A nanobody against a sigma-70 region 4 domain-containing protein

The surface covered by this nanobody was largely helical, with polar and charged side chains interspersed among a few hydrophobic ones. It belonged to an RNA polymerase sigma-70 region 4 domain-containing protein. All structures and binding effects described here were computed, not measured, and may be mistaken.

Target sequence: MTYQEKMKWLGRYQAALSYQHMLEDEIEVLRSDAERVTTCMSGMPGRGGPNVDRLPRAVERIEKAQKKLAQQLDSCLETRMEVMHSIMALGDTAEQEVLRRRYVMGQSYTDIANAMGVVQRRVYQLHKAGVEKVELRS

Starting nanobody: QVQLVESGGGLVQPRGSLRLSCAASGFTISSRGMSWYRQAPGKEREMVSTINPDGDPANYSDSVKGRFTISRDNAKNTVYLHMNSLKPEDTAVYYCNARRLRGIPWGQGTQVTVSS

The predicted pose of the binder on its target:
């Protein structure tokens, strides 16, 4: 695998988390919109028409999104374990630390440098060495 | 106060392209996830795309994946939605939103109409 392909593979956990956050945001909006539908309907009992179907549709959409989120939570756990397993197989602890902070904790290179007490150039060097050495396992 | 203004909509032919803009005022977007939603006539508002504060990764609903691209320009306090290969089912009012902004102030949106 190329250096860039290794970086993309290592980035799978943060990508899965980002998708999880999208699903969480969607559910929040769907719930807010469903509350607006309930408010609009509260004063008109027993009235049939096109608007009578909006609340059941809103509930169905929330349930579908929640099911998708549950599946995504499982995917996040699986990808986290796979990425962590590959990183923890490195022999050099400094390289492990940089890759773990970058690809599992989602820290920026600046934050990693500050946390490790080194300059950013050193973080880039450790990152490059770690990615070159890592053996990816699915 | 806090305001989101969508623009760039219009009438476009199928397989055409448009770029939508969302200008934020009253807050900065630089530390926030941003998103696009759309609402077709008679339907509920639905998620289209999200983008993290650093621009990566971006995420898309299945219906637009591969056709739409979200981007941000923090210096202009603006989010974009580049829409390609447009279909009649993309016809909707498009809205932007900011993640975890309390009392989400939906703007008027921008109308996108794809002729059949």
């Amino acid at each position: 695998m190329t250096y860039q392909e290794k970086m993309k593979w290592l980035g799978r956990y943060q990508a899965a988390l980002s998708y999880q956050h999208m699903l969480e945001d969607e559910i929040e909006v769907l719930r807010s919109d469903a509350e607006r539908v309930t408010t609009c309907m509260s004063g008109m009992p027993g009235r049939g028409g096109p608007n009578v179907d909006r609340l059941p549709r809103a509930v169905e959409r929330i349930e579908k999104a929640q099911k998708k989120l549950a599946q995504q939570l499982d995917s996040c756990l699986e990808t986290r374990m796979e990425v962590m397993h590959s990183i923890m197989a490195l022999g050099d602890t400094a390289e492990q630390e940089v890759l773990r902070r970058r690809y599992v904790m989602g820290q920026s290179y600046t934050d990693i440098a500050n946390a490790m007490g080194v300059v950013q150039r050193r973080v880039y060097q450790l990152h490059k060495a770690g990615v070159e050495k890592v053996e990816l396992r699915s | 106060q806090v305001q989101l203004v969508e623009s760039g909509g219009g009438l476009v032919q199928p397989r055409g392209s448009l770029r939508l803009s969302c200008a934020a005022s009253g807050f900065t977007i630089s530390s926030r996830g941003m998103s696009w939603y759309r609402q077709a006539p008679g339907k509920e508002r639905e998620m289209v795309s999200t983008i993290n504060p650093d621009g990566d990764p971006a995420n898309y609903s299945d219906s637009v994946k591969g056709r739409f691209t979200i981007s941000r320009d923090n210096a202009k306090n603006t989010v974009y939605l580049h829409m390609n290969s447009l279909k009649p089912e993309d016809t909707a009012v498009y809205y932007c939103n900011a993640r975890r902004l309390r009392g989400i102030p939906w703007g008027q949106g921008t109308q996108v109409t794809v002729s059949s």

Residues are numbered sequentially along each chain, without an antibody numbering scheme, and every substitution is in the binder. At the start, binder CDR2 lay against target S18, Y19 and M22, and R99 in CDR3 paired with target D25. Framework residues Y37 and W106 covered target V29, while R45 paired with target D33.

Consider the first candidate, with T50Q, P57V and N59P in CDR2 and R99W in CDR3. Relative to the starting design, its predicted affinity was sharply lowered. T50 had rested on target M22, P57 and N59 had hydrogen-bonded to S18, and R99 had formed the salt bridge with D25. The candidate could not be placed reliably on the target, and no single substitution could be blamed.

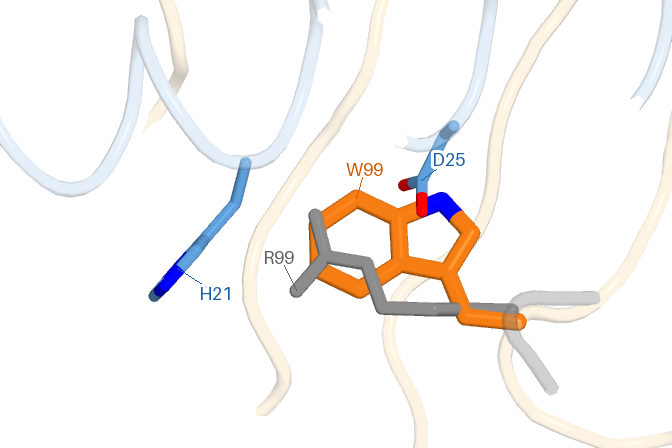
R99W near target H21 and D25, with the candidate laid onto the earlier pose; in close-ups the old side chain is gray, the new one orange and the target blue. Each close-up shows one of several predicted models, with close polar atoms joined by dashes; the text follows the consensus of the predictions, so the two can differ.

Computationally, the binder carrying T50S and N59D bound very unfavorably compared with the running best. Its position on the target was uncertain. Serine lacks the methyl group threonine could offer target M22, and aspartate cannot donate hydrogen bonds as N59 could at target S18. Either loss may have mattered.

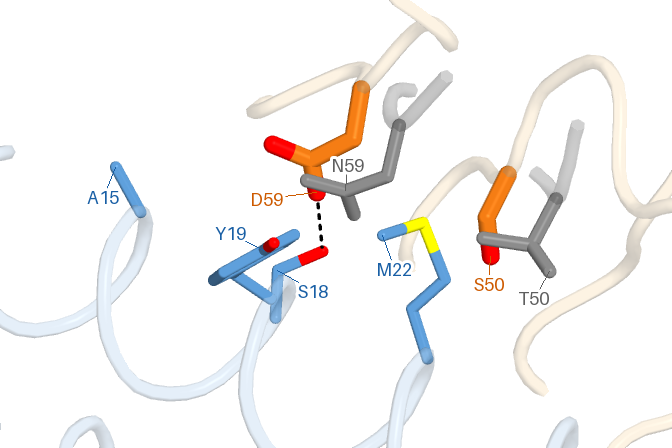
N59D and T50S with target A15, S18, Y19 and M22.

What R99Y alone did to predicted binding was weaken it greatly. No dependable pose emerged. Tyrosine cannot replace arginine's salt bridge with target D25, which suggested that this design relied on a positive charge facing that acid.

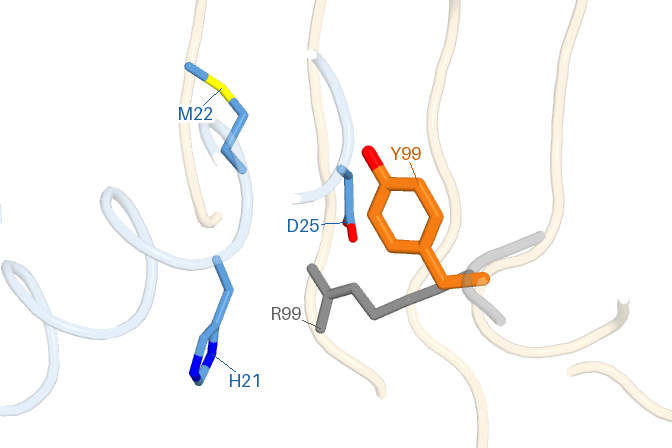
R99Y near target H21, M22 and D25, with the candidate laid onto the earlier pose.

Consider G33R, in CDR1. Modelled affinity was raised, and this candidate became the running best. The glycine had made no lasting contact, whereas arginine lay against target H21 and formed a salt bridge with D25, its long stem and charged tip plausibly serving one partner each. Elsewhere, binder D62 paired with target K68 and the M47 backbone bonded to target E26, while P57 lost its hydrogen bond to S18.

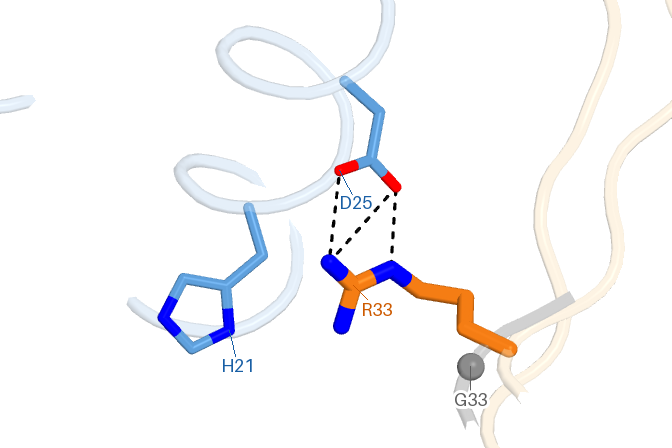
G33R with target H21 and D25.

Computationally, the binder carrying S35I, also in CDR1, bound far less favorably than the running best. The serine had only grazed target D25, and the candidate had no reliable pose. A branched hydrocarbon may have been a poor neighbor for the carboxylate, which prefers polar partners or water.

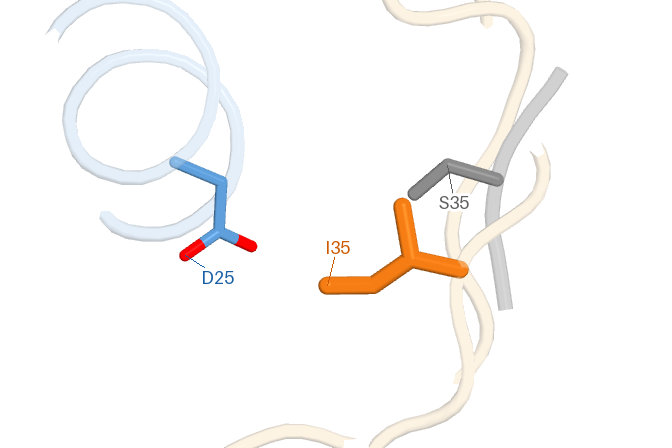
S35I beside target D25.

Together, R33K, T50L, N52H and R99Y greatly weakened predicted binding. They altered both arginines paired with target D25, the threonine on M22 and an asparagine bonded to S18. The new contacts could not be established. R99Y had already been damaging alone, so little could be concluded about the other substitutions.

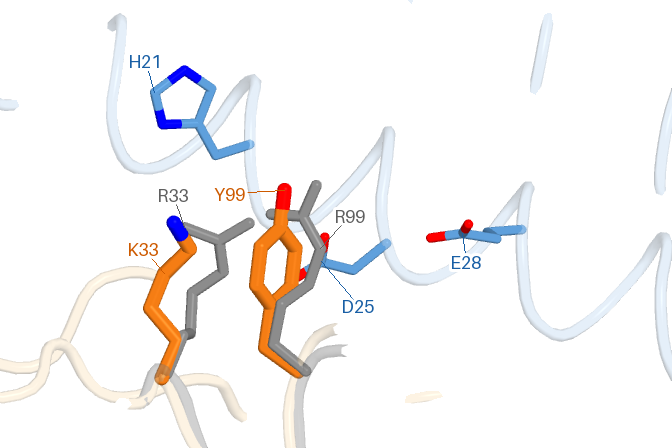
R99Y and R33K near target H21, D25 and E28, with the candidate laid onto the earlier pose.

Consider N59M with the CDR3 substitution N97I. Computed affinity fell far below that of the running best. N59 had hydrogen-bonded to both the side chain and backbone of target S18 while resting against Y19 and M22; N97 had merely brushed V29. No trustworthy pose was found. Losing the amide at 59 was a plausible cause, though it was not isolated.

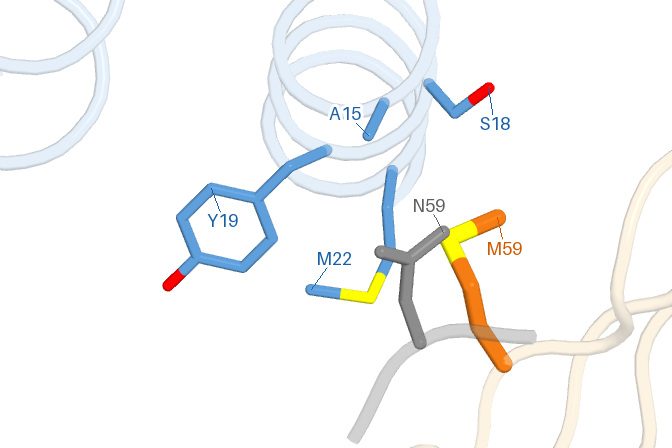
N59M with target A15, S18, Y19 and M22.

Computationally, the binder carrying R33G, N52D, D54G and A58P bound very unfavorably compared with the running best. Restoring glycine removed the contacts of position 33 with target H21 and D25, and the gains at binder M47 and D62 vanished too. D52 bonded to target S18 and H21, and R99 settled against H21 and D25, evidently without compensating. Positions 54 and 58 stayed clear of the target. The reversal at 33 was the likeliest cause, given the earlier effect of G33R.

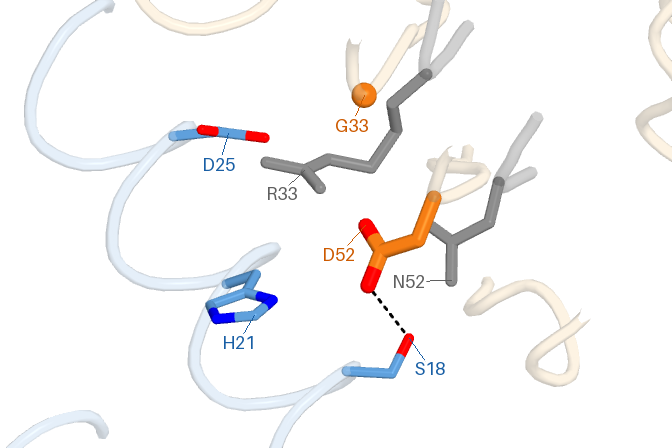
N52D and R33G with target S18, H21 and D25.

What R33I, S35R, N52H and N59V did to predicted binding was weaken it. I33 made no lasting contact, but R35 took up a salt bridge with target D25 and lay against M22. H52 kept a hydrogen bond to target S18, whereas V59 touched A15 and S18 without the asparagine's bonds. The binder shifted, gaining salt bridges to target R61 and R102 but losing the Y37 contact with target V29 and the R45 pairing with target D33. Relocating the positive charge apparently did not make up for the rest.

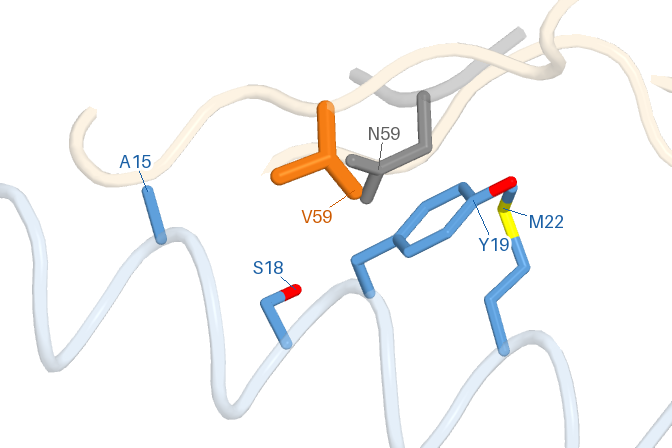
N59V with target A15, S18, Y19 and M22.

Consider G55F and P57I, in CDR2. Predicted affinity was raised, and both were carried forward with R33. Neither position had held a steady contact in the running best. F55 now lay against target Q14, R102 and G106, and I57 against Q14, A15 and S18. Large nonpolar groups can cover backbone and the hydrocarbon stems of polar residues, so added buried surface probably helped, although the credit could not be divided. Binder E44 and R45 gained contacts, while R99 lost its salt bridge with target D25 and M47 its bond to E26.

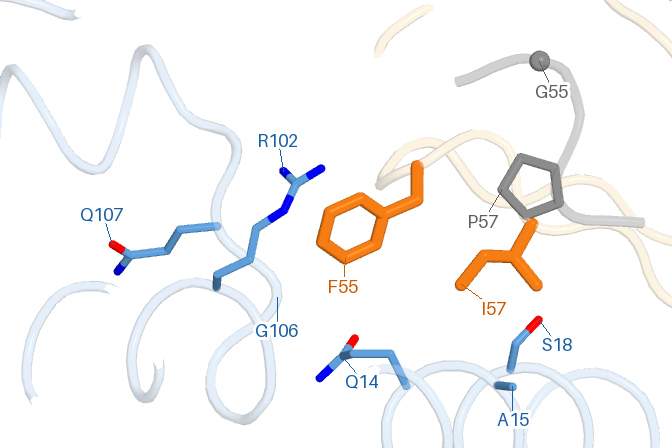
P57I and G55F with target Q14, A15, S18, R102, G106 and Q107.

Computationally, the binder carrying D54N bound comparably to the running best, which was retained. The aspartate had scarcely reached target G106, whereas asparagine hydrogen-bonded to its backbone. Binder R45 lost contact with target V29. The new bond brought no net gain, perhaps because it merely replaced one with water.

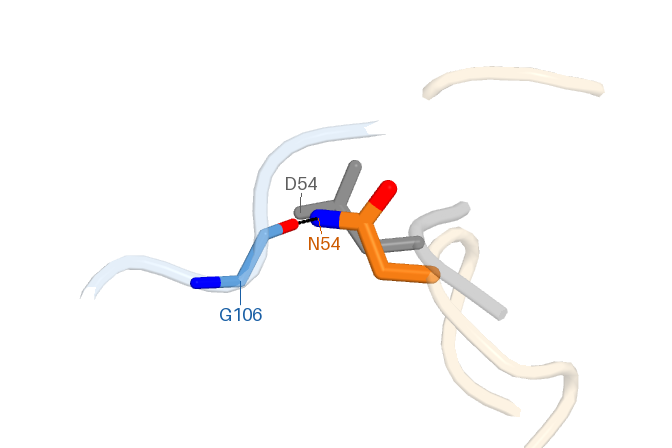
D54N beside target G106.

The CDR1 substitution I29V left predicted binding essentially as it was, and was not kept. Neither side chain engaged the target, so trimming it had little to act on, although binder R45 again lost touch with target V29.

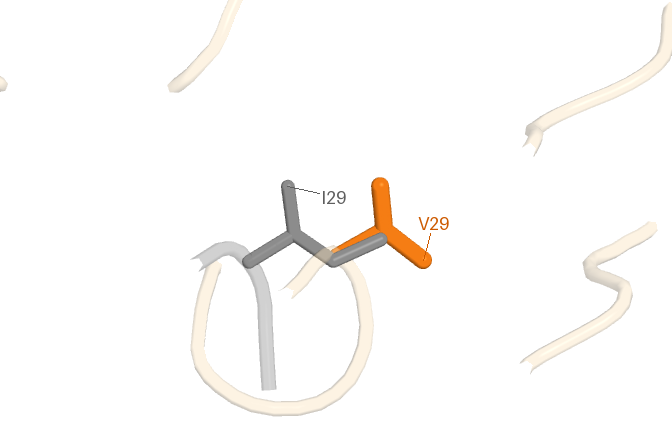
I29V, with no target residue near enough to be drawn.

Consider N52D, D54N, D56G and A58T together. Modelled affinity was raised, and this candidate became the running best. D52 kept the hydrogen bond to target S18, N54 bonded to the backbone of target G106, and positions 56 and 58 remained out of contact. Since D54N alone had been neutral, the contacts did not explain the gain. A change in the shape or charge distribution of CDR2 was one possibility.

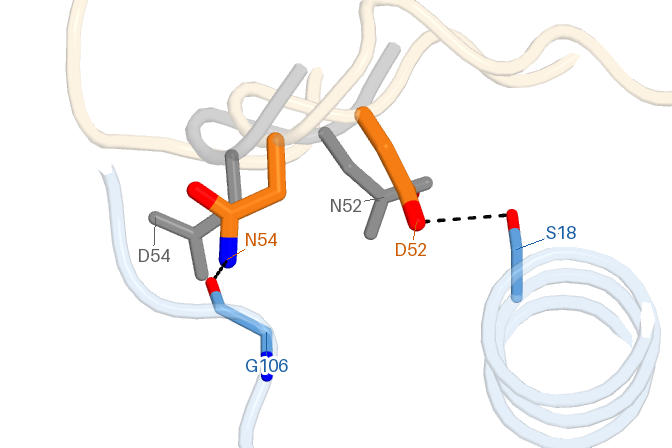
D54N and N52D with target S18 and G106.

Computationally, the binder carrying R102K in CDR3 bound about as well as the running best, and was set aside. Neither basic side chain held on to the target. Nearby, binder R100 gained a salt bridge with target D25, to no evident benefit, possibly because R33 already served that acid.

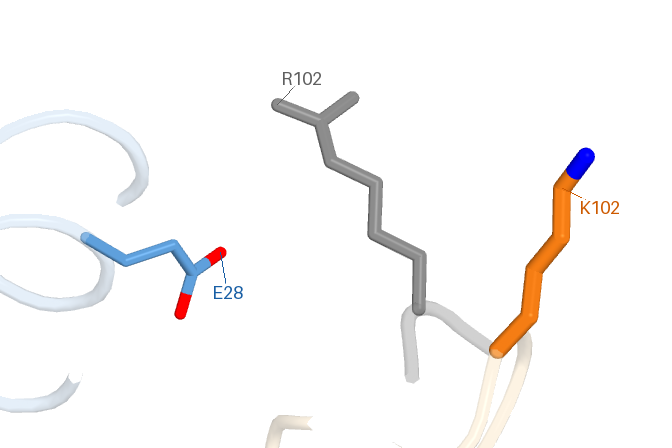
Binder R102K with target E28.

What S35N and R102S did to predicted binding was leave it much as it was, so the running best stood. N35 turned the serine's marginal contact with target D25 into a hydrogen bond, and binder position 102 still made none. Compared with S35I, this suggested that a modest polar group was tolerated beside the acid.

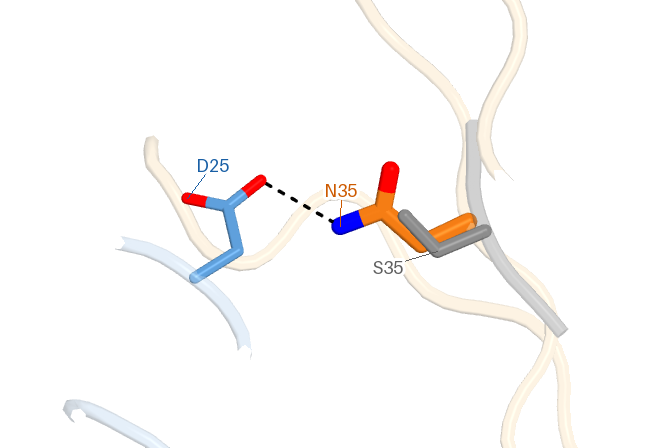
S35N beside target D25.

The best design overall carried G33R, N52D, D54N, G55F, D56G, P57I and A58T. It was predicted to bind far better than the starting nanobody, with a confidently modelled interface.

Final nanobody: QVQLVESGGGLVQPRGSLRLSCAASGFTISSRRMSWYRQAPGKEREMVSTIDPNFGITNYSDSVKGRFTISRDNAKNTVYLHMNSLKPEDTAVYYCNARRLRGIPWGQGTQVTVSS

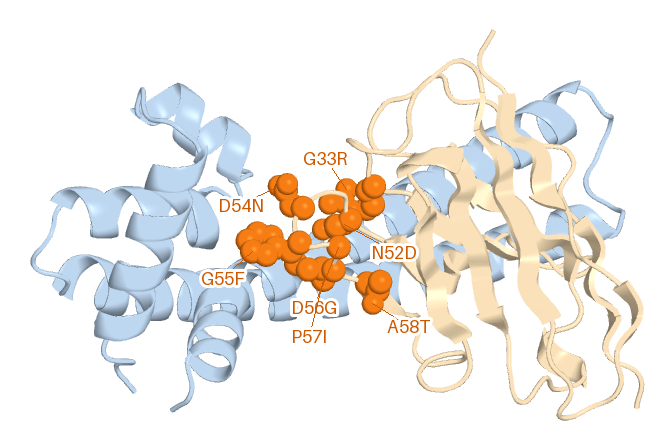
The final complex, with the target pale blue, the binder pale orange and side chains that differ from the start as orange spheres.

The predictions favored a binder with arginine at 33, lying along target H21 and pairing with D25, and large nonpolar residues at 55 and 57, covering the patch around target Q14. Target S18 was served by hydrogen-bonding side chains at 52 and 59, and target M22 by T50, M47 and N59. Binder R99 finished paired with target E28 and resting on V29 alongside Y37 and W106. Framework charges completed the interface: E44 and E46 with target R61, R45 with target D33, and D62 with target K68.

The predictions disfavored isoleucine at 35 and, at least in the starting design, tyrosine at 99. Every candidate that replaced R33, T50 or N59 also lost ground, though always with other substitutions present. Binder positions 29 and 102 tolerated the changes tried, and an extra hydrogen bond or salt bridge did not by itself ensure stronger predicted binding.